The binder, a nanobody, covers a surface made mostly of loops on a DUF4843 domain-containing protein from Weeksellaceae. This surface offers aromatic and aliphatic side chains to pack against, exposed backbone for hydrogen bonds, and several charges.

Target sequence: MKNMLKYLMFFAAFFSIFSCVEDDGLPNPDYDKGSYLNFAKTEGTAGVLAGTNHFDYVIDYETIAAVSGSHDVKLVFDAANSTAVEGVDFQIVNATDNLASGENTGKFTVRVLESGMSPVAKVAKFKLQSATIPNSSFKQEFALSMSLVCNASTFVGTFDVNNGLFGAWSGQTIVQGTDPNTLILKDYIEVGYDIKLTYDPNSGNVTFTPQQTGYLHPSYGMISMKMAVNGAASKVDFCARKLTLNVNYYVSAGSFGDKVDTLTGS

Starting nanobody: ELQLVESGGGLVQAGGSLTVSCAASGFTVGVFIMHWSRQAPGKERELVATIFADGSTSYADTVKGRFTISRDNAKNTLYLQMNSLKPEDTAMYYCARREGGPGVKYYWGQGTQVTVSG

The two are predicted to dock like this:
């Protein structure tokens, strides 16, 4: 229990009228001695899925006992102890909640903004205040960890390509494959010839087996692609929507050498 | 607007040499697959030479060793150097840009006539 009681939160100057210890029970209508505020939890995680603009996180609070009368409870941002910036990284949708007579739970909505997010988490810390309900001795701070969530579902779509052998184009479609942790470059070089990629969701490393491109070289026949011979790693960055392929284009008679293909989300 | 303008065609004696050029505007030749093709009277258009984005080249068997495709990215111009010309090389010569990716699309010039006498 905070020592709020000794601070005499008597700005509901009504106390002067209710002399006597109305211990039985005419509590000050603006002050509820039996109902102490705390958060329901002390921490939470809000991941904003890329492309959805925001995520609304609900912070629950409670009182030990149901309140008498109507009380306002405020959610207060603790900027000094936070890495998140109000107005940039998040908005408090309702900074005041009214706890009606007979209730003991309430909530605040914090809108986490995609535009302020990155894969590196930011933390916003919050406190509870009320002029008429004292704080309890526990769960007085809520830490909301907020970050950008990027995965294959937010990555797929249309890409611009700089291909090391075949040159540049736009309108390249990437979709999720049916196998786990796979991406499909639809009709990458030629119509009817998809390229299947496997990715490690933790590292973003990309691998692929030798596959036909569908391009028939007039002298050498089918051009195929495999991982670069030099061992350079291919990478996917789900948040930047960037795919870098270190690739070797080859035919049965030989190779065009290692190339770099860059695909950038559009 | 995308344009390909061939020039440098003309009459040449068998055994002689000729260079045809393709000036490009509206795009950069070095970023695309570029082709020379030719069409003789009464015949289908045939691929003669290709230069890929990485600068590697390929040639039709009928011209290997005699023709050289090249480009000058500073001038945005594609070239075909033709040596040891034969009467069967007589044709309209076209440059083309090939886009990669699905739905392959070619952009053609209007062509330049090469006539080999003798």
């Amino acid at each position: 229990m905070k020592n709020m009681l000794k601070y005499l939160m008597f700005f509901a100057a009504f106390f002067s009228i209710f002399s006597c210890v109305e211990d039985d029970g005419l509590p000050n209508p603006d002050y509820d001695k039996g109902s102490y505020l705390n958060f329901a939890k002390t921490e939470g995680t809000a991941g904003v899925l890329a492309g959805t603009n925001h995520f609304d996180y609900v912070i629950d609070y409670e009182t030990i006992a149901a309140v008498s009368g109507s009380h306002d409870v405020k959610l207060v941002f603790d900027a000094a102890n936070s890495t998140a910036v109000e107005g940039v990284d998040f908005q408090i949708v309702n900074a005041t909640d009214n706890l009606a007579s007979g209730e003991n739970t309430g909530k605040f909505t914090v809108r986490v903004l995609e535009s302020g997010m990155s894969p590196v988490a930011k933390v916003a810390k919050f406190k509870l205040q009320s002029a008429t309900i004292p704080n309890s001795s526990f769960k007085q701070e809520f830490a909301l960890s907020m970050s950008l969530v990027c995965n294959a579902s937010t990555f797929v779509g249309t890409f611009d390509v700089n291909n090391g052998l075949f040159g540049a184009w736009s309108g390249q479609t990437i979709v999720q494959g049916t196998d786990p942790n796979t991406l499909i470059l639809k009709d990458y070089i030629e119509v009817g010839y998809d390229i299947k990629l496997t990715y490690d969701p933790n590292s973003g490393n990309v691998t692929f087996t030798p596959q036909q491109t569908g391009y028939l070289h007039p002298s050498y026949g089918m051009i195929s692609m495999k991982m670069a011979v030099n061992g350079a790693a291919s990478k996917v960055d789900f948040c930047a929507r960037k795919l870098t392929l270190n690739v070797n284009y080859y035919v049965s008679a030989g190779s065009f050498g290692d190339k770099v293909d860059t695909l950038t989300g559009s | 607007e995308l344009q390909l303008v061939e020039s440098g065609g003309g009459l040449v004696q068998a055994g002689g040499s000729l260079t045809v050029s393709c000036a490009a505007s509206g795009f950069t030749v070095g970023v695309f697959i570029m082709h020379w093709s030719r069409q003789a009277p009464g015949k289908e258009r045939e691929l003669v030479a290709t230069i890929f984005a990485d600068g590697s080249t390929s040639y039709a068997d009928t011209v290997k060793g005699r023709f050289t495709i090249s480009r000058d990215n500073a001038k945005n111009t594609l070239y075909l150097q033709m040596n040891s010309l034969k009467p069967e090389d007589t044709a309209m010569y076209y440059c083309a840009r090939r886009e990669g990716g699905p739905g392959v699309k070619y952009y053609w010039g209007q062509g330049t006539q090469v006539t080999v006498s003798g």

Every structure and outcome here comes from computation, and none from an experiment. Residues are numbered sequentially along each chain, without an antibody scheme.

At the start, the binder's CDR2 lays F52 against target L165, F166, Y215 and H217, and pairs D54 with target K259. CDR1 meets target F166 and A168, while CDR3 reaches target D187, E190 and Y215.

In round 1, G103->T/V104->G makes for a better predicted binder against the target. These CDR3 residues originally just graze target V191 and E190, respectively, and neither replacement holds a steady contact. Binder V31 also loses its backbone hydrogen bond to target A168. The contacts do not explain the gain, but both substitutions are carried forward.

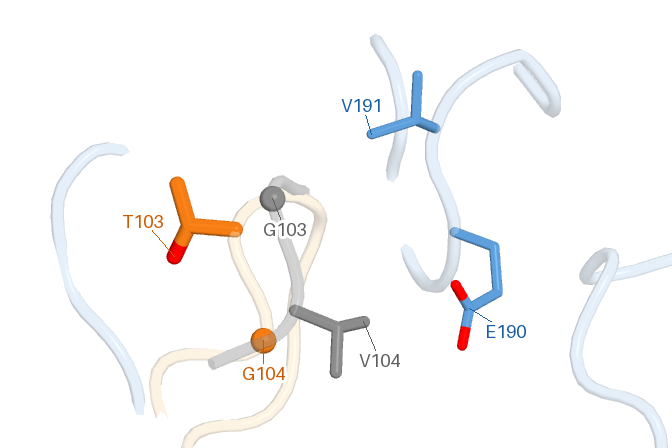
G103->T/V104->G near target E190 and V191, with old side chains in gray, new ones in orange and target residues in blue. Dashes in these pictures mark polar contacts in a single prediction; the text counts only contacts that most of the models share.

In round 2, incorporating A53->L/Y59->Q is predicted to reduce affinity. In CDR2, A53 forms a backbone hydrogen bond with target L165, and Y59 brushes target P218 and S219. The variant cannot be placed reliably and is dropped. Leucine may crowd the backbone pairing, though either change could be responsible.

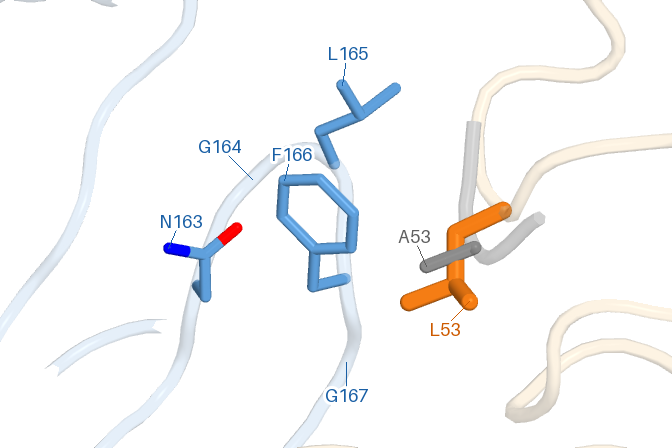
A53->L beside the target loop from N163 to G167.

With I33->Q included in round 3, the nanobody is expected to outbind the best design so far. Isoleucine in this CDR1 position rests against target F166, whereas glutamine hydrogen-bonds to target Y215. The backbone bond between binder V31 and target A168 also returns. An amide probably suits this spot because the tyrosine offers a polar partner in otherwise greasy surroundings. Q33 is kept.

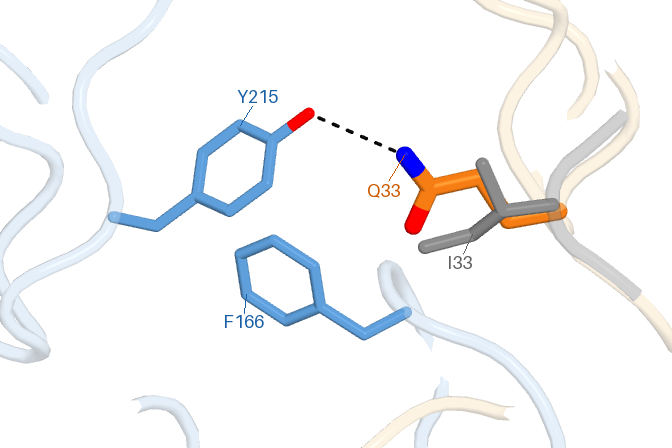
I33->Q with target F166 and Y215.

In round 4, A53->Y makes for a far worse predicted binder. Alanine pairs its backbone with that of target L165, but with tyrosine no dependable binding arrangement emerges. Where two main chains approach this closely, there may be no room for a ring. A53 stays.

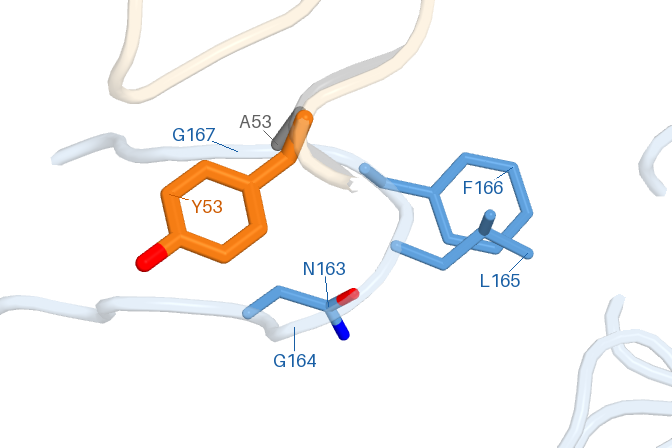
A53->Y overlaid on the earlier design's pose, beside target N163 to G167.

In round 5, introducing T103->Y lowers predicted affinity. Threonine only skims target V191, while tyrosine packs against it. The added contact does not account for the loss, and it shows that touching more of the target need not improve a design. T103 stays.

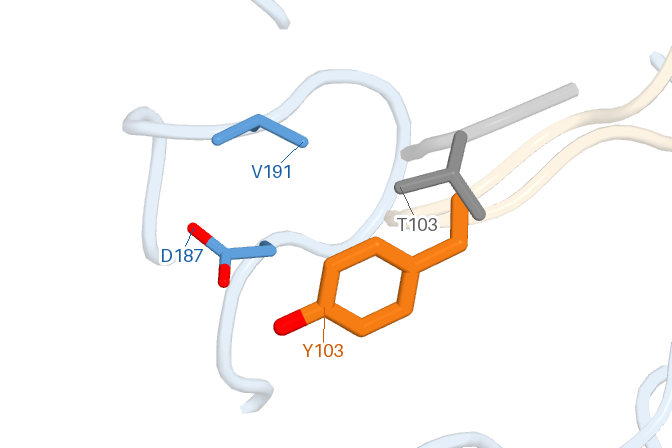
T103->Y with target D187 and V191.

Carrying A53->G in round 6, the nanobody is expected to fall far behind the best design so far. Glycine could in principle make the same backbone bond to target L165, yet the variant has no trustworthy placement. Its flexibility may loosen the CDR2 turn. Alanine, which is retained, seems small enough to fit while still restraining the backbone.

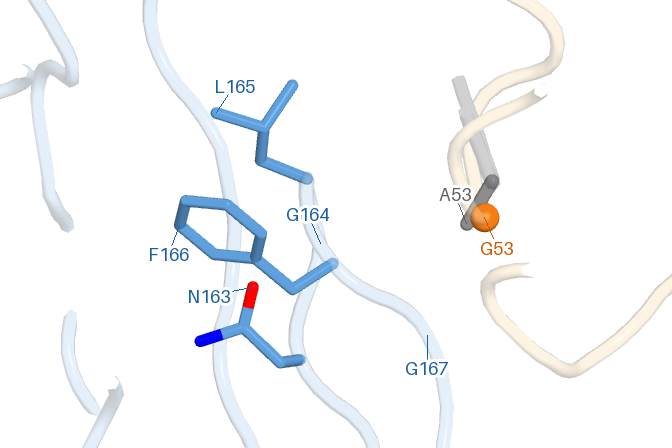
A53->G beside target N163 to G167.

In round 7, R98->L/G101->L yields a far worse predicted binder. In CDR3, R98 forms a salt bridge with target E190 and leans on target Y215, while G101 lightly touches target W169, Y188 and I189. The variant's position is uncertain, and it is discarded. Losing the charge pair is a plausible cause, as is added bulk at 101, and this round cannot separate them.

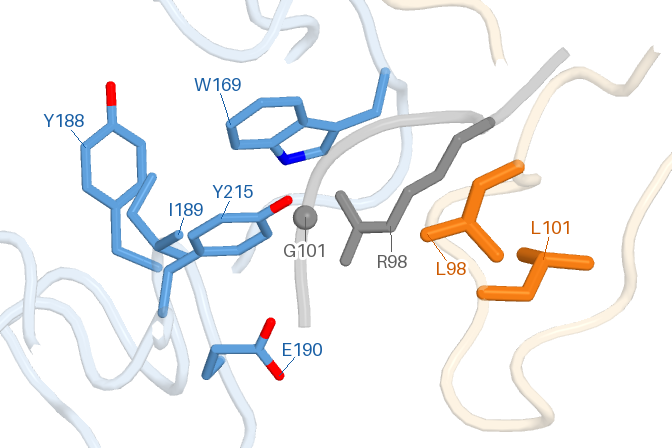
R98->L/G101->L overlaid on the earlier design's pose, with target W169, Y188, I189, E190 and Y215.

In round 8, incorporating D54->E/P102->K is predicted to cut affinity sharply. Binder D54 lies against target K259 in a salt bridge, and binder P102 sits on target D187. No reliable complex is modelled after the change. Glutamate keeps the charge but lengthens the reach, and lysine removes proline's restraint on CDR3, so either might disturb the fit. Neither is kept.

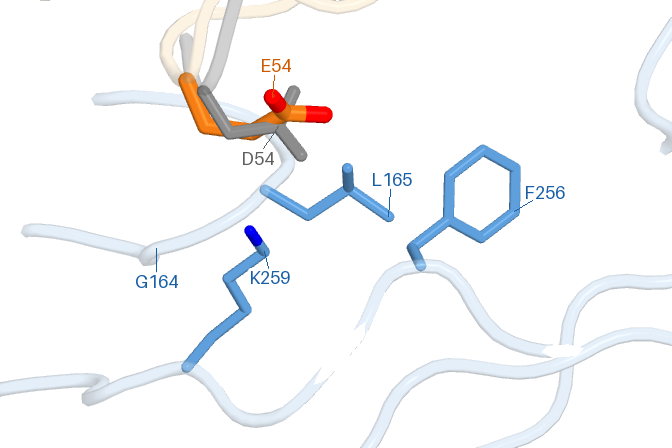
D54->E with target G164, L165, F256 and K259.

With D54->I/S58->V in round 9, the nanobody is expected to trail the best design so far by a wide margin. Isoleucine cannot replace the salt bridge to target K259, and valine puts a branched group where serine fits against target H217 and P218. The variant finds no convincing pose and is set aside. Both losing pairs that alter D54 point toward a need for aspartate, without isolating it.

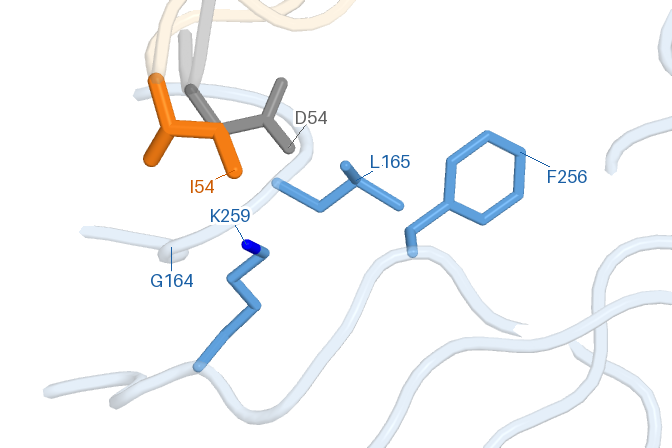
D54->I with target G164, L165, F256 and K259.

In round 10, Q33->E/G101->A makes for a weaker modelled binder. Glutamate keeps the hydrogen bond to target Y215 and also packs against that residue. Alanine turns glycine's light touch into contact with target D187, E190 and V191 and a backbone bond to target I189, but binder P102 loses its hold on target D187. The cost may come from that shift or from partly burying a charge at 33. The pair is rejected.

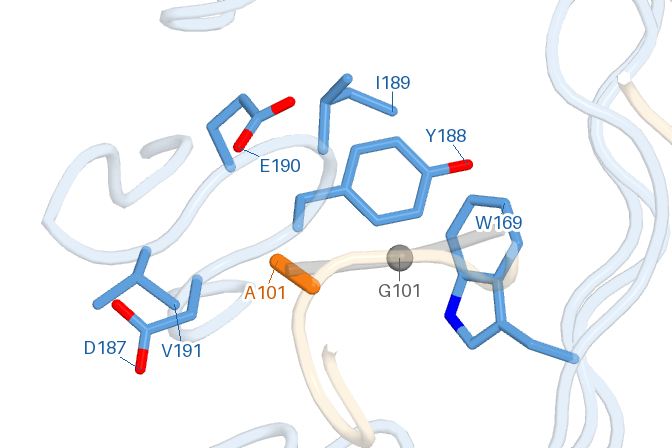
G101->A with target W169 and D187 to V191.

In round 11, introducing F52->Y is predicted to boost affinity. The ring still packs against target L165, F166, Y215 and H217, and the residue now hydrogen-bonds to Y215 as well. The likely benefit is that a hydroxyl adds a polar link without sacrificing the aromatic fit. Y52 is carried forward.

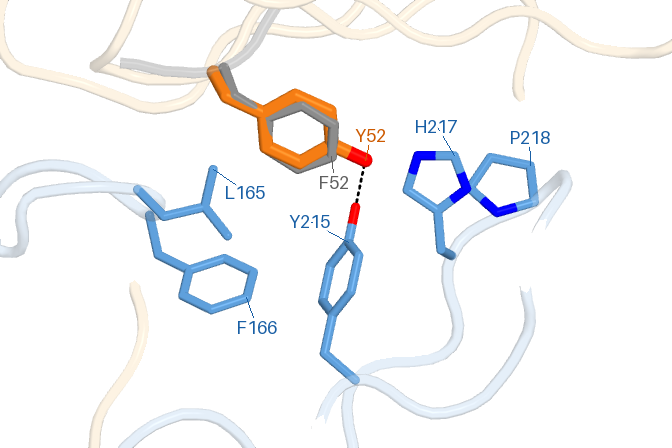
F52->Y among target L165, F166, Y215, H217 and P218.

With Q33->I in round 12, the nanobody is expected to bind far less well than the best design so far. Glutamine by now both touches target F166 and hydrogen-bonds to target Y215, and isoleucine preserves only the F166 contact. This reversal of round 3 supports the inference that the hydrogen bond matters, even with binder Y52 bonding to the same tyrosine. Q33 stays.

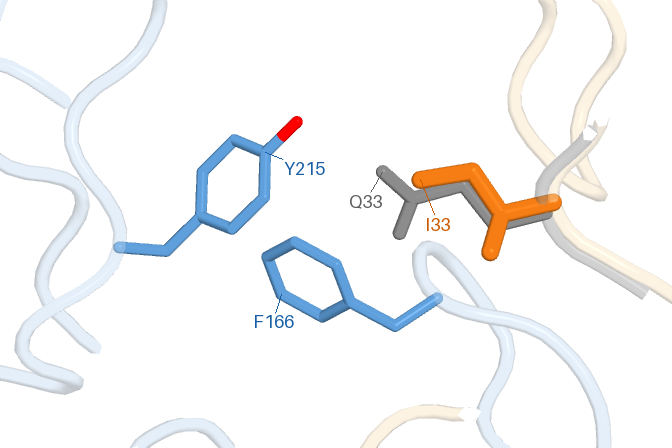
Q33->I with target F166 and Y215.

In round 13, V31->I/Y52->P produces a far worse predicted binder. Beforehand, binder V31 pairs with the backbone of target A168, and binder Y52 sits in the target's aromatic cluster. Afterward, the nanobody cannot be positioned with confidence. Proline is the likelier culprit, since it removes the aromatic ring and constrains the backbone, but the two changes are confounded. Both are dropped.

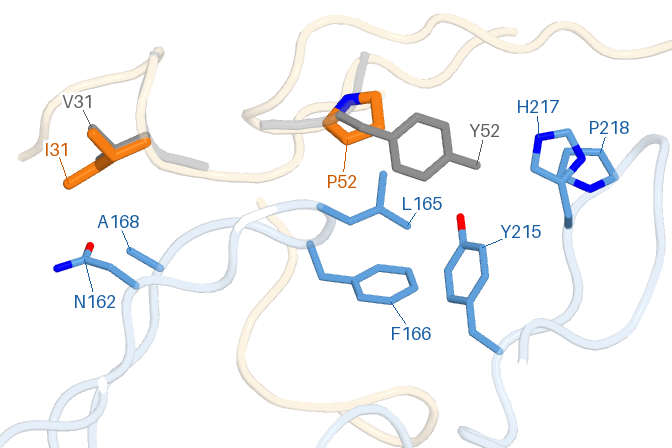
V31->I/Y52->P overlaid on the earlier design's pose, with target residues including L165, F166, A168 and Y215.

In round 14, incorporating V31->L leaves predicted affinity about the same. Leucine makes the same backbone hydrogen bond to target A168 as valine. Because that bond uses main-chain atoms, a similar side chain can probably stand in at little cost. V31 remains.

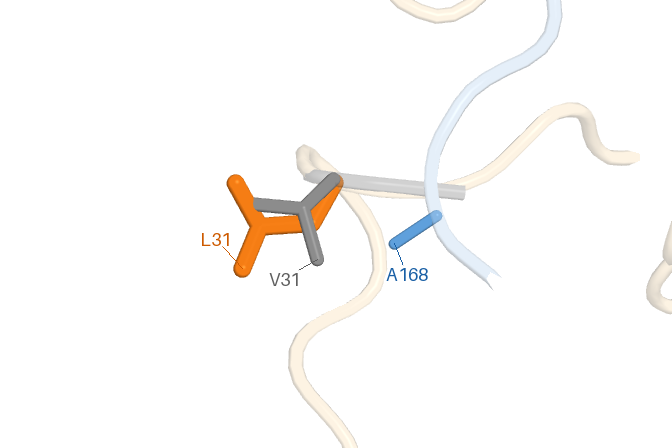
V31->L beside target A168.

With H35->Y/S58->A included in round 15, the nanobody is expected to outbind the best design so far. In CDR1, H35 has no stable target contact, and tyrosine just reaches target Y215. In CDR2, S58 at this stage rests on target P218, while alanine meets both H217 and P218. Binder framework residue L47 also gains contact with P218. A small nonpolar group may let this target loop settle closer, although neither substitution can be credited alone. Both are kept.

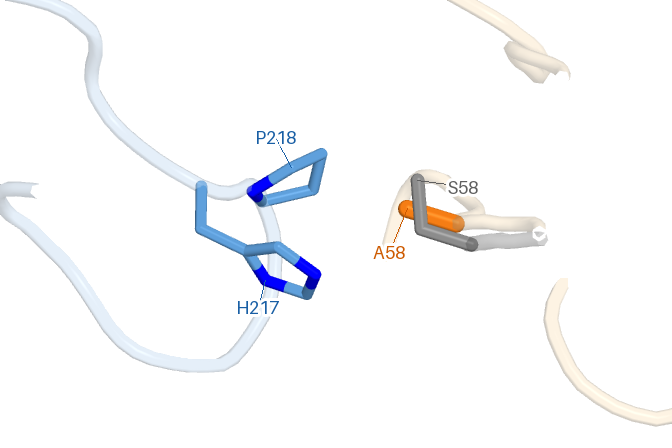
S58->A with target H217 and P218.

In round 16, Y52->A makes for a far worse predicted binder. Tyrosine packs against target L165, F166 and Y215 and hydrogen-bonds to the last, while the alanine variant has no credible pose. A methyl group presumably leaves this central patch unfilled. Y52 stays.

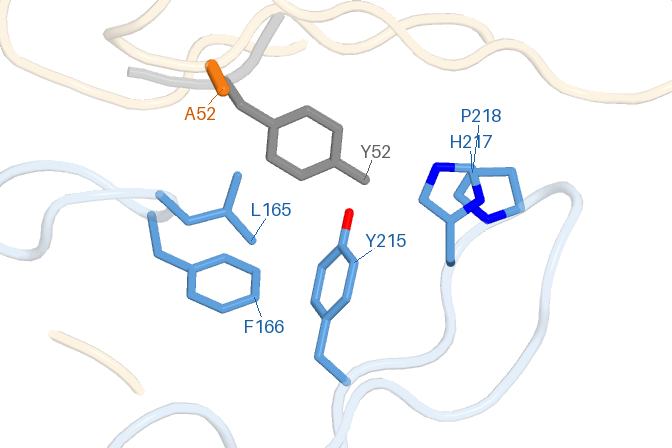
Y52->A overlaid on the earlier design's pose, with target L165, F166, Y215, H217 and P218.

The best design overall is that of round 15, which carries I33->Q/H35->Y/F52->Y/S58->A/G103->T/V104->G. It ranks far above the start, and its interface is predicted with confidence.

Final nanobody: ELQLVESGGGLVQAGGSLTVSCAASGFTVGVFQMYWSRQAPGKERELVATIYADGSTAYADTVKGRFTISRDNAKNTLYLQMNSLKPEDTAMYYCARREGGPTGKYYWGQGTQVTVSG

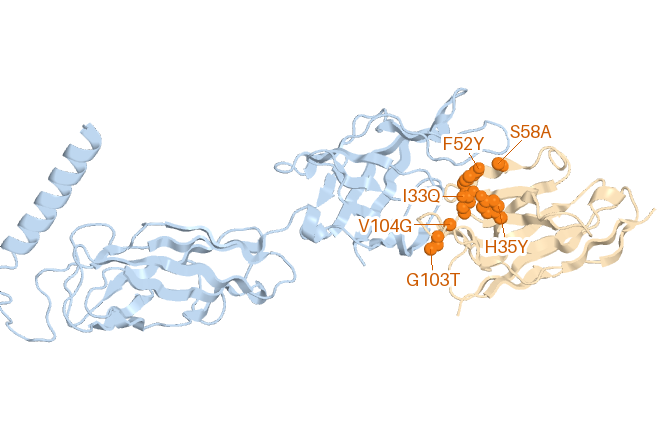
The whole final complex, with the target in pale blue, the binder in pale orange and side chains that differ from the start as orange spheres.

The predictions favor a binder that covers target L165 and F166 while offering hydrogen bonds to target Y215. That calls for an aromatic ring at binder position 52, preferably tyrosine, and glutamine at 33. Alanine is favored at 53, where the backbone pairs with the target, whereas 31 accepts valine or leucine.

On the less direct evidence of paired substitutions, the predictions also favor binder D54 and R98 opposite target K259 and E190, alanine at 58 together with tyrosine at 35, and G101, P102, T103 and G104 in CDR3. They disfavor removing the ring at 52, placing glycine or a bulky residue at 53, returning to isoleucine at 33, and putting tyrosine at 103, despite the contact it adds.